# Reading a nanobody interface on a bulb-type lectin domain

The starting design is a nanobody that sets all three of its binding loops, the CDRs, against strands and loops of a bulb-type lectin domain-containing protein from Streptomyces. Every structure and outcome here is computed, and none is measured.

Target sequence: MANAEFPAGTRIVRNQALTNGRGDSSLRLQEDGNFVLYQEDKPTWQAENVYPNGREALFAYDGNLVVFDEDQSVIWESGTGSPDNRGSVLALQDDHNLVIYNRDGRPIWATGTNT

Starting design: QVQLVETGGGLVQAGGSLRLSCATSGFISSKNQMGWYRQAPGKERELVASINIYLSPRYADSVKGRFTISRDNAKNTISLEMNSLKPDDTAVYYCNIRSRLRGRYDNWGQGTQVTVSS

The two are predicted to dock like this:
Amino acid sequence: MANAEFPAGTRIVRNQALTNGRGDSSLRLQEDGNFVLYQEDKPTWQAENVYPNGREALFAYDGNLVVFDEDQSVIWESGTGSPDNRGSVLALQDDHNLVIYNRDGRPIWATGTNT
Amino acid sequence: QVQLVETGGGLVQAGGSLRLSCATSGFISSKNQMGWYRQAPGKERELVASINIYLSPRYADSVKGRFTISRDNAKNTISLEMNSLKPDDTAVYYCNIRSRLRGRYDNWGQGTQVTVSS
């Protein structure tokens, strides 16, 4: 299920990616400023309204996944930021889903890209 | 309406230090970015430092290692500690607060003069 988990504080800058445990899915912040999930060579999901302005993604300590522009304004978020969501993990799974789990192990957000 | 008030400017000799502060008032979105800009005579306003709501700073190359931005989210204030000041740092410094995701706004203070003598 969740073969690659990433802790709060994980950052992705342009031309960097996170990969799942199998190595066949990646979450990339692209040089063109888009934030995109891939299965092998095919895009399966993108963060809405990030292109072309994304500069950095952060999985924050409050359980939020956010993308910032060059000015450090938030331009996209998963919307899971809450004191109750401290201790969450970001999982890029071998079923190709991207999921945020809270500290109780419950999914609180997902891309829904499982296969 | 958000109001911004800068303090801490002044005259200092090269190699000296100053600390700028920016106080905010009014309603403020929790998704805001805050920053310091400066404008020297005859030049365009430029970013000096910014800091996001998660307290991660960014700096212009010209000030990296010399300036430190910090932010107090409880008070919605930011500070700029300026060390190893150079005459090229002479400018009016402006505080800025901006939101793009939930309630768009872009507000500026009146500015504070920093003058660095050689």
């Amino acid at each position: 299920m969740a073969n690659a988990e990433f802790p709060a504080g994980t950052r992705i800058v342009r031309n960097q990616a996170l990969t799942n445990g199998r190595g066949d899915s990646s979450l990339r912040l692209q040089e063109d400023g888009n934030f995109v999930l891939y299965q092998e060579d095919k895009p399966t999901w993108q963060a809405e309204n990030v292109y072309p302005n994304g500069r950095e993604a952060l999985f924050a300590y409050d359980g939020n996944l956010v993308v910032f522009d060059e000015d450090q304004s938030v331009i996209w978020e998963s919307g899971t930021g809450s004191p109750d969501n401290r201790g969450s993990v970001l999982a890029l799974q071998d079923d190709h889903n991207l999921v945020i789990y809270n500290r109780d192990g419950r999914p609180i957000w997902a891309t829904g890209t499982n296969t | 309406q958000v109001q911004l008030v800068e303090t801490g400017g002044g005259l200092v000799q090269a190699g000296g230090s100053l600390r700028l502060s920016c106080a905010t008032s009014g309603f403020i979105s929790s998704k805001n970015q805050m920053g310091w800009y400066r404008q020297a005579p005859g030049k365009e306003r430029e970013l000096v430092a910014s800091i996001n709501i998660y307290l991660s700073p960014r700096y212009a190359d010209s000030v990296k290692g010399r300036f430190t931005i910090s932010r107090d989210n409880a008070k919605n204030t930011i500070s700029l500690e300026m060390n190893s000041l150079k005459p090229d740092d002479t400018a009016v410094y402006y505080c800025n607060i901006r939101s793009r995701l939930r309630g768009r706004y872009d507000n500026w203070g009146q500015g504070t003069q920093v003058t660095v003598s050689s």

Numbering runs sequentially along each chain, without an antibody scheme. The binder's CDR2 lays Tyr54 on a hydrophobic patch around target Ala60 and Val66, while its CDR3 rests Leu101 on target Val74 and Ile75. Basic binder side chains pair with target Glu56, Asp71 and Glu77. This design is the first running best, and all changes are to the binder.

## Variant 1: p.Asn52Gln and p.Tyr54Asn

Problem: In CDR2, Asn52 touches target Phe68 and hydrogen-bonds to Gln72. Tyr54 covers the hydrophobic patch and hydrogen-bonds to target Asp62 and Asn64. What follows from lengthening the first and shrinking the second?

Solution: Predicted affinity is far lower, and no reliable pose emerges. Asparagine probably cannot replace the ring's packing, though Gln52 may contribute.

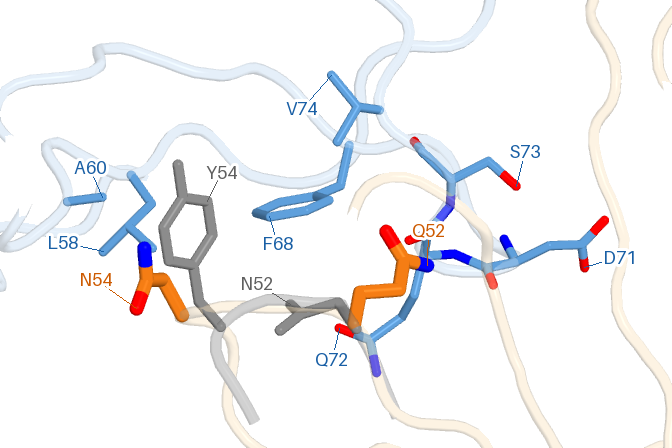
Changes p.Asn52Gln and p.Tyr54Asn are overlaid on the earlier pose, old side chains gray and new ones orange, with target residues including Leu58, Phe68 and Gln72 in blue. Dashes in these pictures mark polar contacts in a single prediction; some don't hold up in repeat predictions, and the text doesn't count them.

## Variant 2: p.Tyr54Leu and p.Pro57Leu

Problem: Tyr54 both packs and hydrogen-bonds, while Pro57, also in CDR2, grazes target Gln72. Can leucine serve at both?

Solution: The variant is predicted to bind far worse, with no dependable placement. Leucine lacks the hydroxyl, and removing proline may loosen the loop.

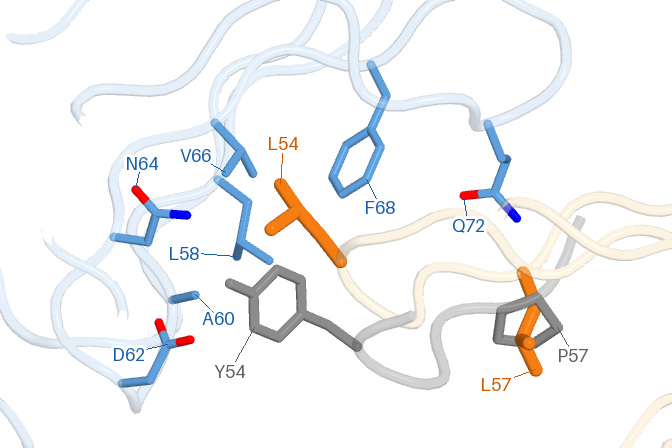
Changes p.Tyr54Leu and p.Pro57Leu are overlaid on the earlier pose near target Asp62, Val66 and Gln72.

## Variant 3: p.Lys31Ser and p.Arg100Lys

Problem: Lys31 in CDR1 forms a salt bridge with target Glu77. Arg100 in CDR3 forms one with target Asp71 and touches Ser73. How do serine and lysine compare?

Solution: This pair is predicted to bind more tightly and becomes the running best. Ser31 meets target Val74, while Lys100 bridges target Asp69 and Asp71 and lies against Ser73 and Ile75. Binder Gln33 gains a hydrogen bond to target Ser73, although binder Ser50 loses its bonds to target Gln72. Either change could be responsible.

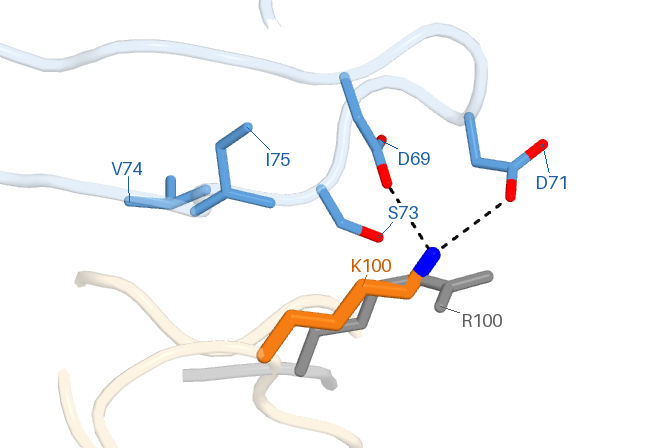
Change p.Arg100Lys appears beside target Asp69, Asp71, Ser73 and Ile75.

## Variant 4: p.Ser31Asp and p.Ile53Thr

Problem: Ser31 now rests on target Val74, and Ile53 in CDR2 brushes target Asp62. Does more polarity matter here?

Solution: Predicted affinity is about the same, so the running best stays. Asp31 keeps the Val74 contact and Thr53 has no steady partner, suggesting that both positions have some latitude.

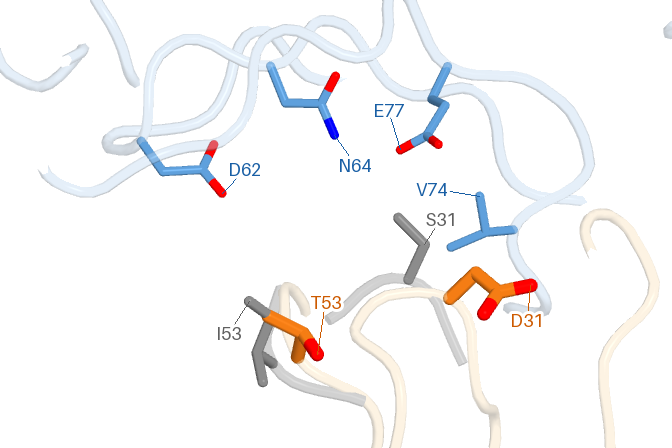
Changes p.Ser31Asp and p.Ile53Thr appear with target Asp62, Asn64, Val74 and Glu77.

## Variant 5: p.Ser31Ala and p.Tyr54Phe

Problem: Ser31 touches target Val74, and Tyr54 hydrogen-bonds to target Asp62 and Asn64. What if each loses its hydroxyl?

Solution: The variant underperforms in silico by a wide margin and finds no convincing pose. Phenylalanine keeps the ring, so tyrosine's hydrogen bonds are a likely loss, though Ala31 is not excluded as a cause.

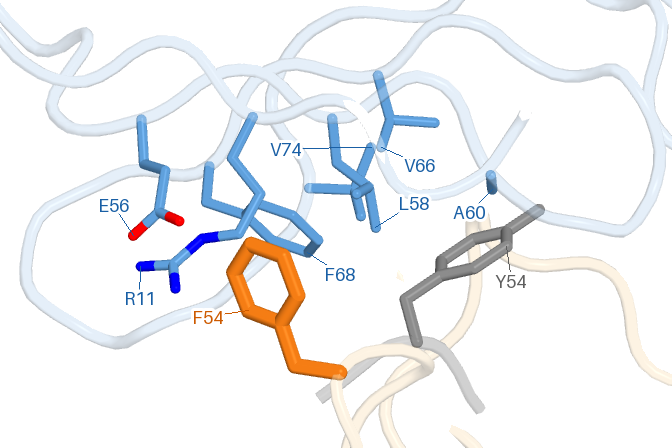
Change p.Tyr54Phe is shown with target Leu58, Ala60, Val66 and Phe68.

## Variant 6: p.Ser31His and p.Leu55Pro

Problem: Ser31 sits by target Val74, and Leu55 in CDR2 lies against target Phe68 and Gln72. What do histidine and proline do there?

Solution: They are predicted to destabilize the complex greatly, leaving its geometry uncertain. Proline may distort the backbone beside binder Tyr54, or histidine may fit poorly.

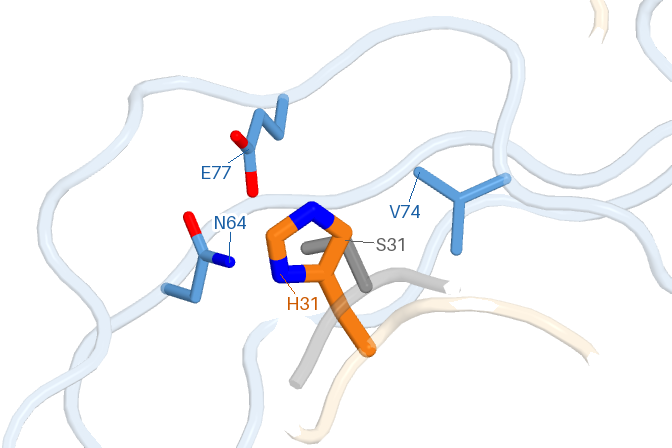
Change p.Ser31His is overlaid on the earlier pose near target Asn64, Val74 and Glu77.

## Variant 7: p.Tyr54Ala and p.Leu55Ile

Problem: Tyr54 covers target Ala60, Asp62, Val66 and Phe68, and Leu55 shares that phenylalanine. How do a methyl group and a beta-branched neighbour fare?

Solution: The variant is predicted to bind more weakly, and the pose shifts. Ala54 touches target Phe68 and makes a backbone hydrogen bond to target Arg11, which Ile55 grazes. Binder Phe27 reaches target Asp62, Ser82 and Pro83. The tyrosine plausibly helps fix the original orientation.

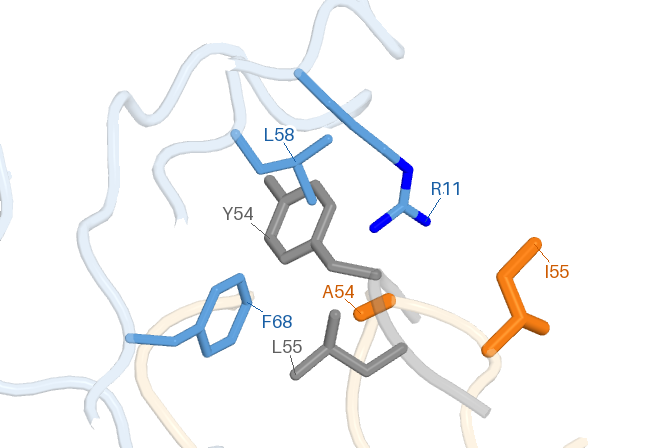
Changes p.Tyr54Ala and p.Leu55Ile appear near target Arg11, Leu58 and Phe68, with the old binder overlaid on the new pose.

## Variant 8: p.Asn52Tyr and p.Lys100Gly

Problem: Asn52 hydrogen-bonds to the backbone of target Gln72, and Lys100 pairs with target Asp69 and Asp71. What if one grows and the other loses its side chain?

Solution: Predicted affinity is much lower, without a trustworthy pose. Tyrosine may crowd its site, while glycine gives up both charge and packing.

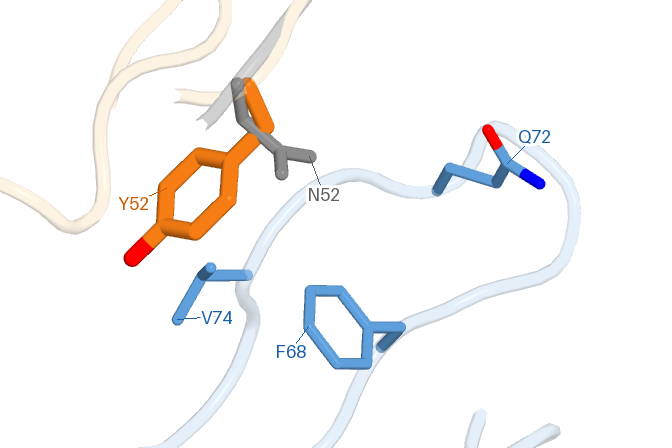
Change p.Asn52Tyr is overlaid on the earlier pose beside target Phe68, Gln72 and Val74.

## Variant 9: p.Tyr54Phe and p.Lys100Ile

Problem: Tyr54 bonds to target Asp62 and Asn64, and Lys100 to target Asp69 and Asp71. Can nonpolar side chains take over?

Solution: The pair is predicted to bind far worse, and no pose is dependable. A second large loss with Phe54 strengthens the case for the hydroxyl without isolating it.

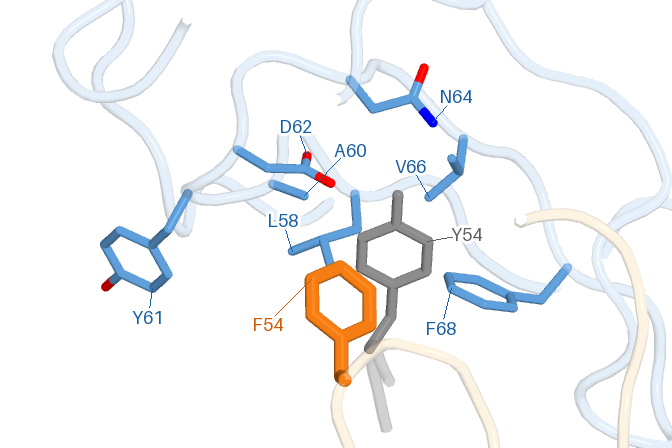
Change p.Tyr54Phe is overlaid on the earlier pose among target Asp62, Asn64, Val66 and Phe68.

## Variant 10: p.Arg58Tyr and p.Arg98Tyr

Problem: Arg58 in CDR2 hydrogen-bonds to the backbone of target Asp71, and Arg98 in CDR3 skims target Ser73. How do two tyrosines compare?

Solution: They underperform in silico. Tyr58 touches target Asp71 without the bond, Tyr98 stays marginal, and binder Leu55 loses its packing. Less positive charge probably suits this acidic loop less well.

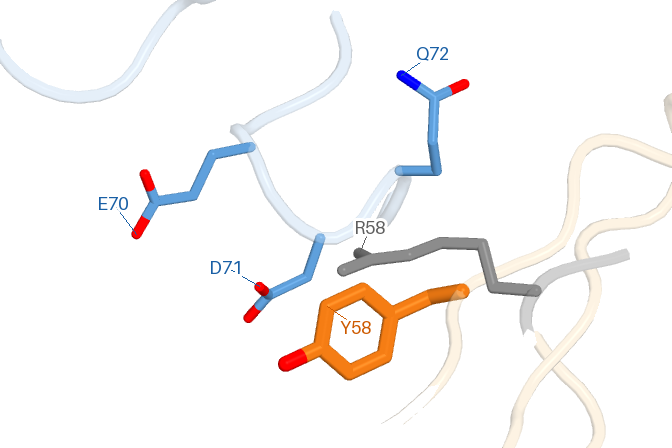
Change p.Arg58Tyr is shown against target Glu70, Asp71 and Gln72.

## Variant 11: p.Ser31Leu and p.Ile53Val

Problem: Ser31 contacts target Val74, and Ile53 only just reaches target Asp62. What comes of enlarging one and trimming the other?

Solution: Predicted binding is essentially unchanged, and neither change is kept. Leu31 touches target Val74 and Glu77, while Val53 makes no lasting contact. Both positions again look tolerant.

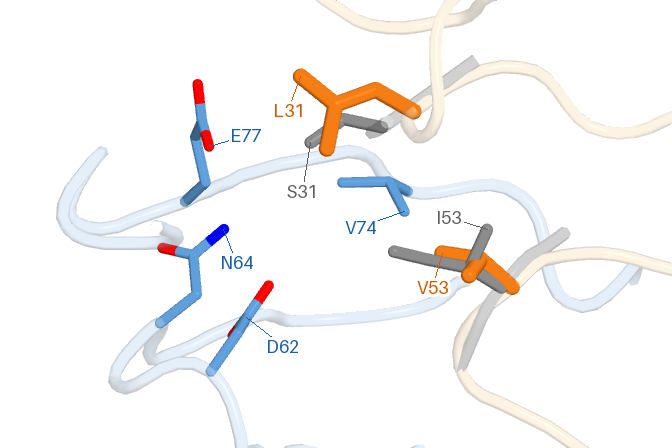
Changes p.Ser31Leu and p.Ile53Val appear with target Asp62, Val74 and Glu77.

## Variant 12: p.Ser31Ala and p.Ser56Tyr

Problem: Ser31 leans on target Val74, and Ser56 in CDR2 brushes target Gln72. What do alanine and tyrosine bring?

Solution: Predicted affinity is lower. Both new residues keep the old contacts, so the contacts do not explain the loss.

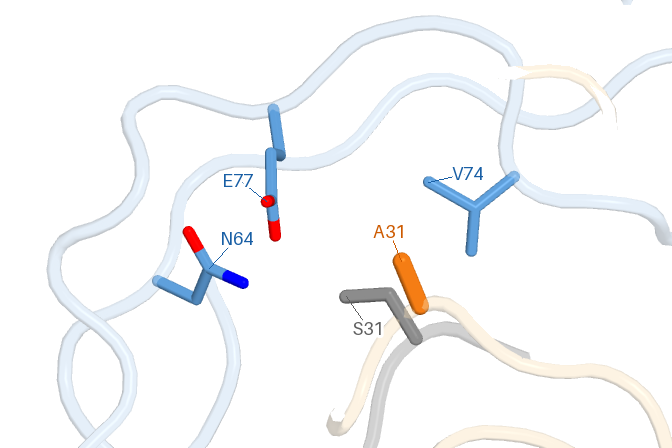
Change p.Ser31Ala appears beside target Asn64, Val74 and Glu77.

## Variant 13: p.Gln33Thr and p.Tyr54Asp

Problem: Gln33 in CDR1 hydrogen-bonds to target Ser73 and the Asp71 backbone, while Tyr54 spans the hydrophobic patch. Can shorter polar residues do these jobs?

Solution: The variant is predicted to bind worse, in a shifted pose. Thr33 scarcely reaches target Gln72 and Ser73, and Asp54 touches target Leu58. Threonine is probably too short, and aspartate a poor match for the patch.

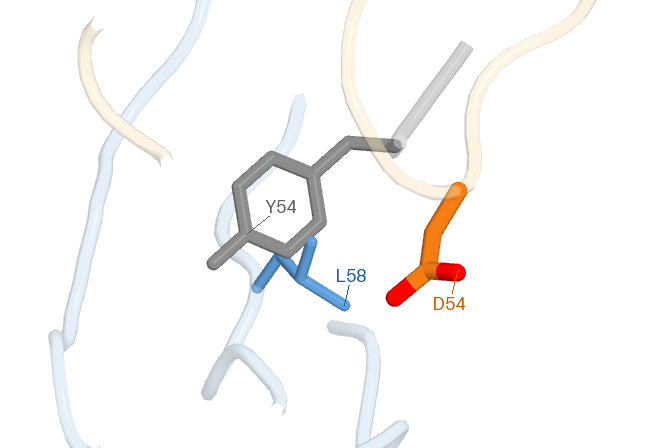
Change p.Tyr54Asp appears beside target Leu58, with the old binder overlaid on the new pose.

## Variant 14: p.Arg98Leu and p.Leu101Val

Problem: In CDR3, Arg98 grazes target Ser73, and Leu101 lies along target Val74, Ile75, Trp76 and Glu77. What if the first loses its charge and the second a carbon?

Solution: The changes are predicted to destabilize the complex severely, and no clear pose results. Valine may fall short of the target strand, though the lost charge could also matter.

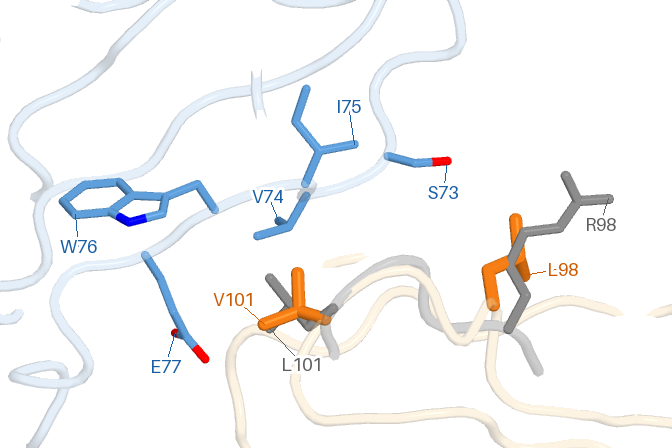
Changes p.Arg98Leu and p.Leu101Val are shown with target Ser73 through Glu77.

## Variant 15: p.Leu55Met and p.Lys100Tyr

Problem: Leu55 contacts target Phe68 and Gln72, and Lys100 bridges target Asp69 and Asp71. How do methionine and tyrosine perform?

Solution: This variant is predicted to bind more weakly. Met55 keeps both partners, while Tyr100 trades the salt bridges for a hydrogen bond to target Asp69. Binder Leu101 loses target Ile75 and Trp76, so the ring may disturb its neighbour.

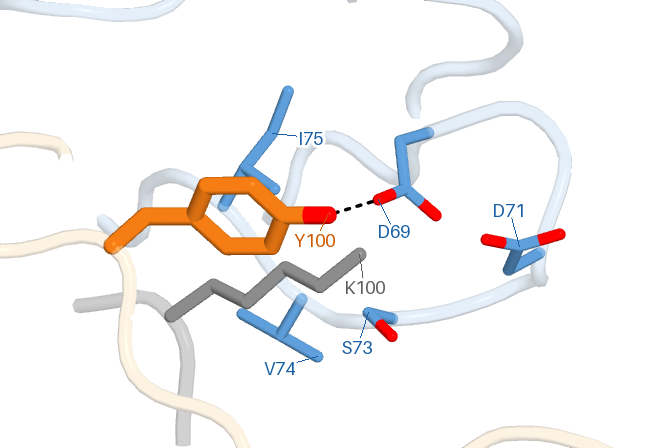
Change p.Lys100Tyr appears with target Asp69, Asp71, Ser73 and Ile75.

## Variant 16: p.Leu55Tyr and p.Arg58Lys

Problem: Leu55 rests against target Phe68 and Gln72, and Arg58 bonds to the backbone of target Asp71. What follows from an aromatic ring and a different base?

Solution: The pair underperforms in silico. Tyr55 adds a hydrogen bond to target Glu56, but Lys58 has no steady contact and binder Gln33 loses its hydrogen bonds. Arginine's reach may matter beyond its charge.

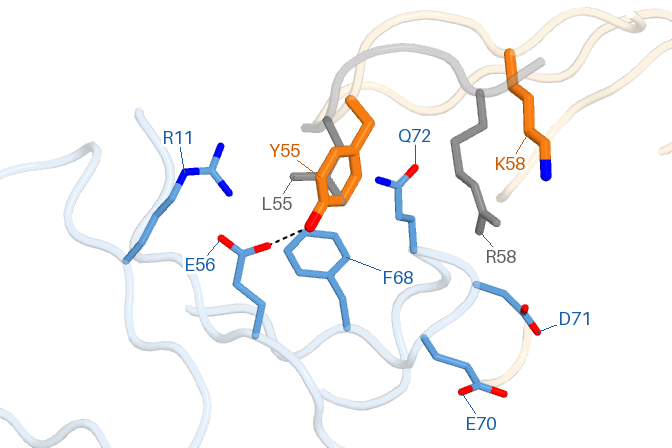
Changes p.Leu55Tyr and p.Arg58Lys appear near target Glu56, Phe68, Asp71 and Gln72.

## Variant 17: p.Asn32Asp and p.Lys100Arg

Problem: Asn32 in CDR1 has no regular target partner, while Lys100 pairs with target Asp69 and Asp71. What happens with an added acid and a return to arginine?

Solution: Predicted affinity is higher, making this the running best. Asp32 still has no steady contact, and Arg100 lies on target Ser73 and Ile75 without the salt bridges. Binder Gln33 gains a hydrogen bond to the backbone of target Gln72. Asp32 might help position it, but the contacts explain little of the gain.

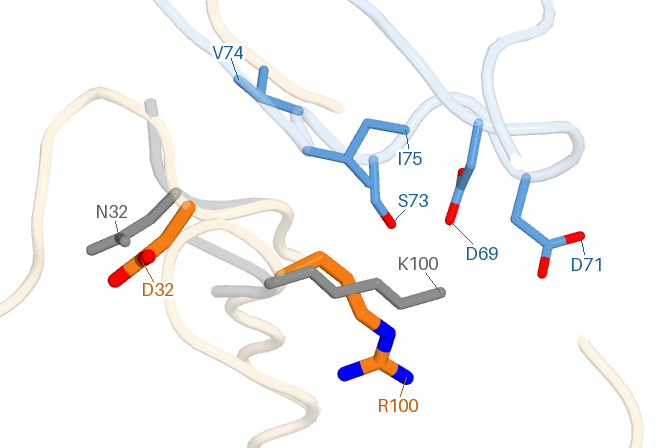
Changes p.Asn32Asp and p.Lys100Arg are shown with target Asp69, Asp71, Ser73 and Ile75.

## Variant 18: p.Leu55Ile and p.Leu101Ala

Problem: Leu55 meets target Phe68 and Gln72, and Leu101 spans target Val74 through Glu77. Can isoleucine and alanine stand in?

Solution: The variant is predicted to bind far more weakly. Ile55 keeps its partners, Ala101 loses target Glu77, and binder Gln33 loses its hydrogen bonds. As with valine earlier, reduced bulk at 101 is a plausible but unisolated cause.

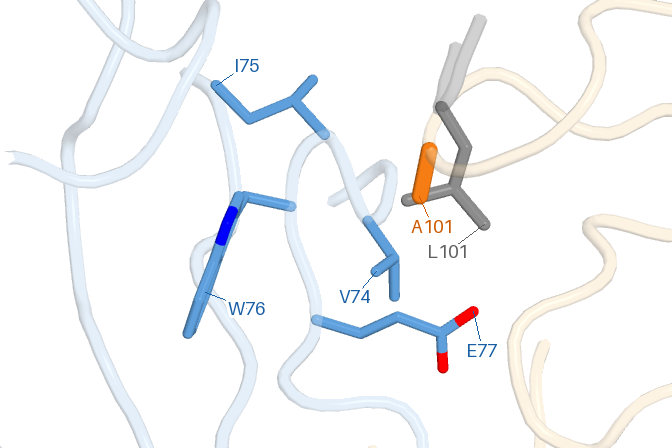
Change p.Leu101Ala appears against target Val74, Ile75, Trp76 and Glu77.

## What this target wants from a binder

The overall best is variant 17: QVQLVETGGGLVQAGGSLRLSCATSGFISSSDQMGWYRQAPGKERELVASINIYLSPRYADSVKGRFTISRDNAKNTISLEMNSLKPDDTAVYYCNIRSRLRGRYDNWGQGTQVTVSS

It is predicted to bind far better than the start, with moderate confidence in the modelled interface. Since position 100 returns to arginine, the net gain belongs to p.Lys31Ser and p.Asn32Asp taken together.

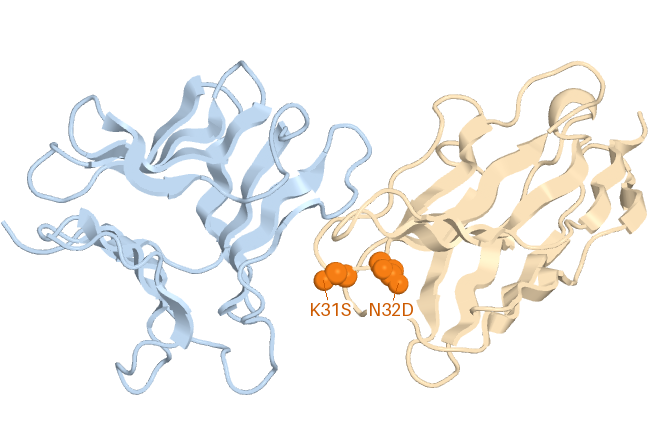
The final complex shows the target in pale blue and the binder in pale orange, with the changed side chains, Ser31 and Asp32, as orange spheres.

In CDR2, the predictions favor tyrosine at 54, whose ring covers target Ala60, Val66 and Phe68 while the residue hydrogen-bonds to target Asp62 and Asn64. Around it they favor a compact Asn52 for the backbone of target Gln72 and a hydrophobic Leu55 for target Phe68. In CDR3, they favor a full-sized Leu101 along target Val74 through Glu77, next to a long basic side chain at 100.

The target's acidic loop is best met by binder Arg58 and Arg98, both paired with target Asp71, and by binder Gln33, which hydrogen-bonds along target Asp71 through Ser73. Binder positions 31 and 53 allow some variety, and the final Ser31 touches target Val74 and hydrogen-bonds to Glu77, with binder Asp32 alongside.

Although the changes come in pairs, the predictions consistently disfavor variants that replace binder Tyr54, Leu55, Arg58 or Arg98, enlarge Asn52, shorten Leu101 or remove the charge at 100.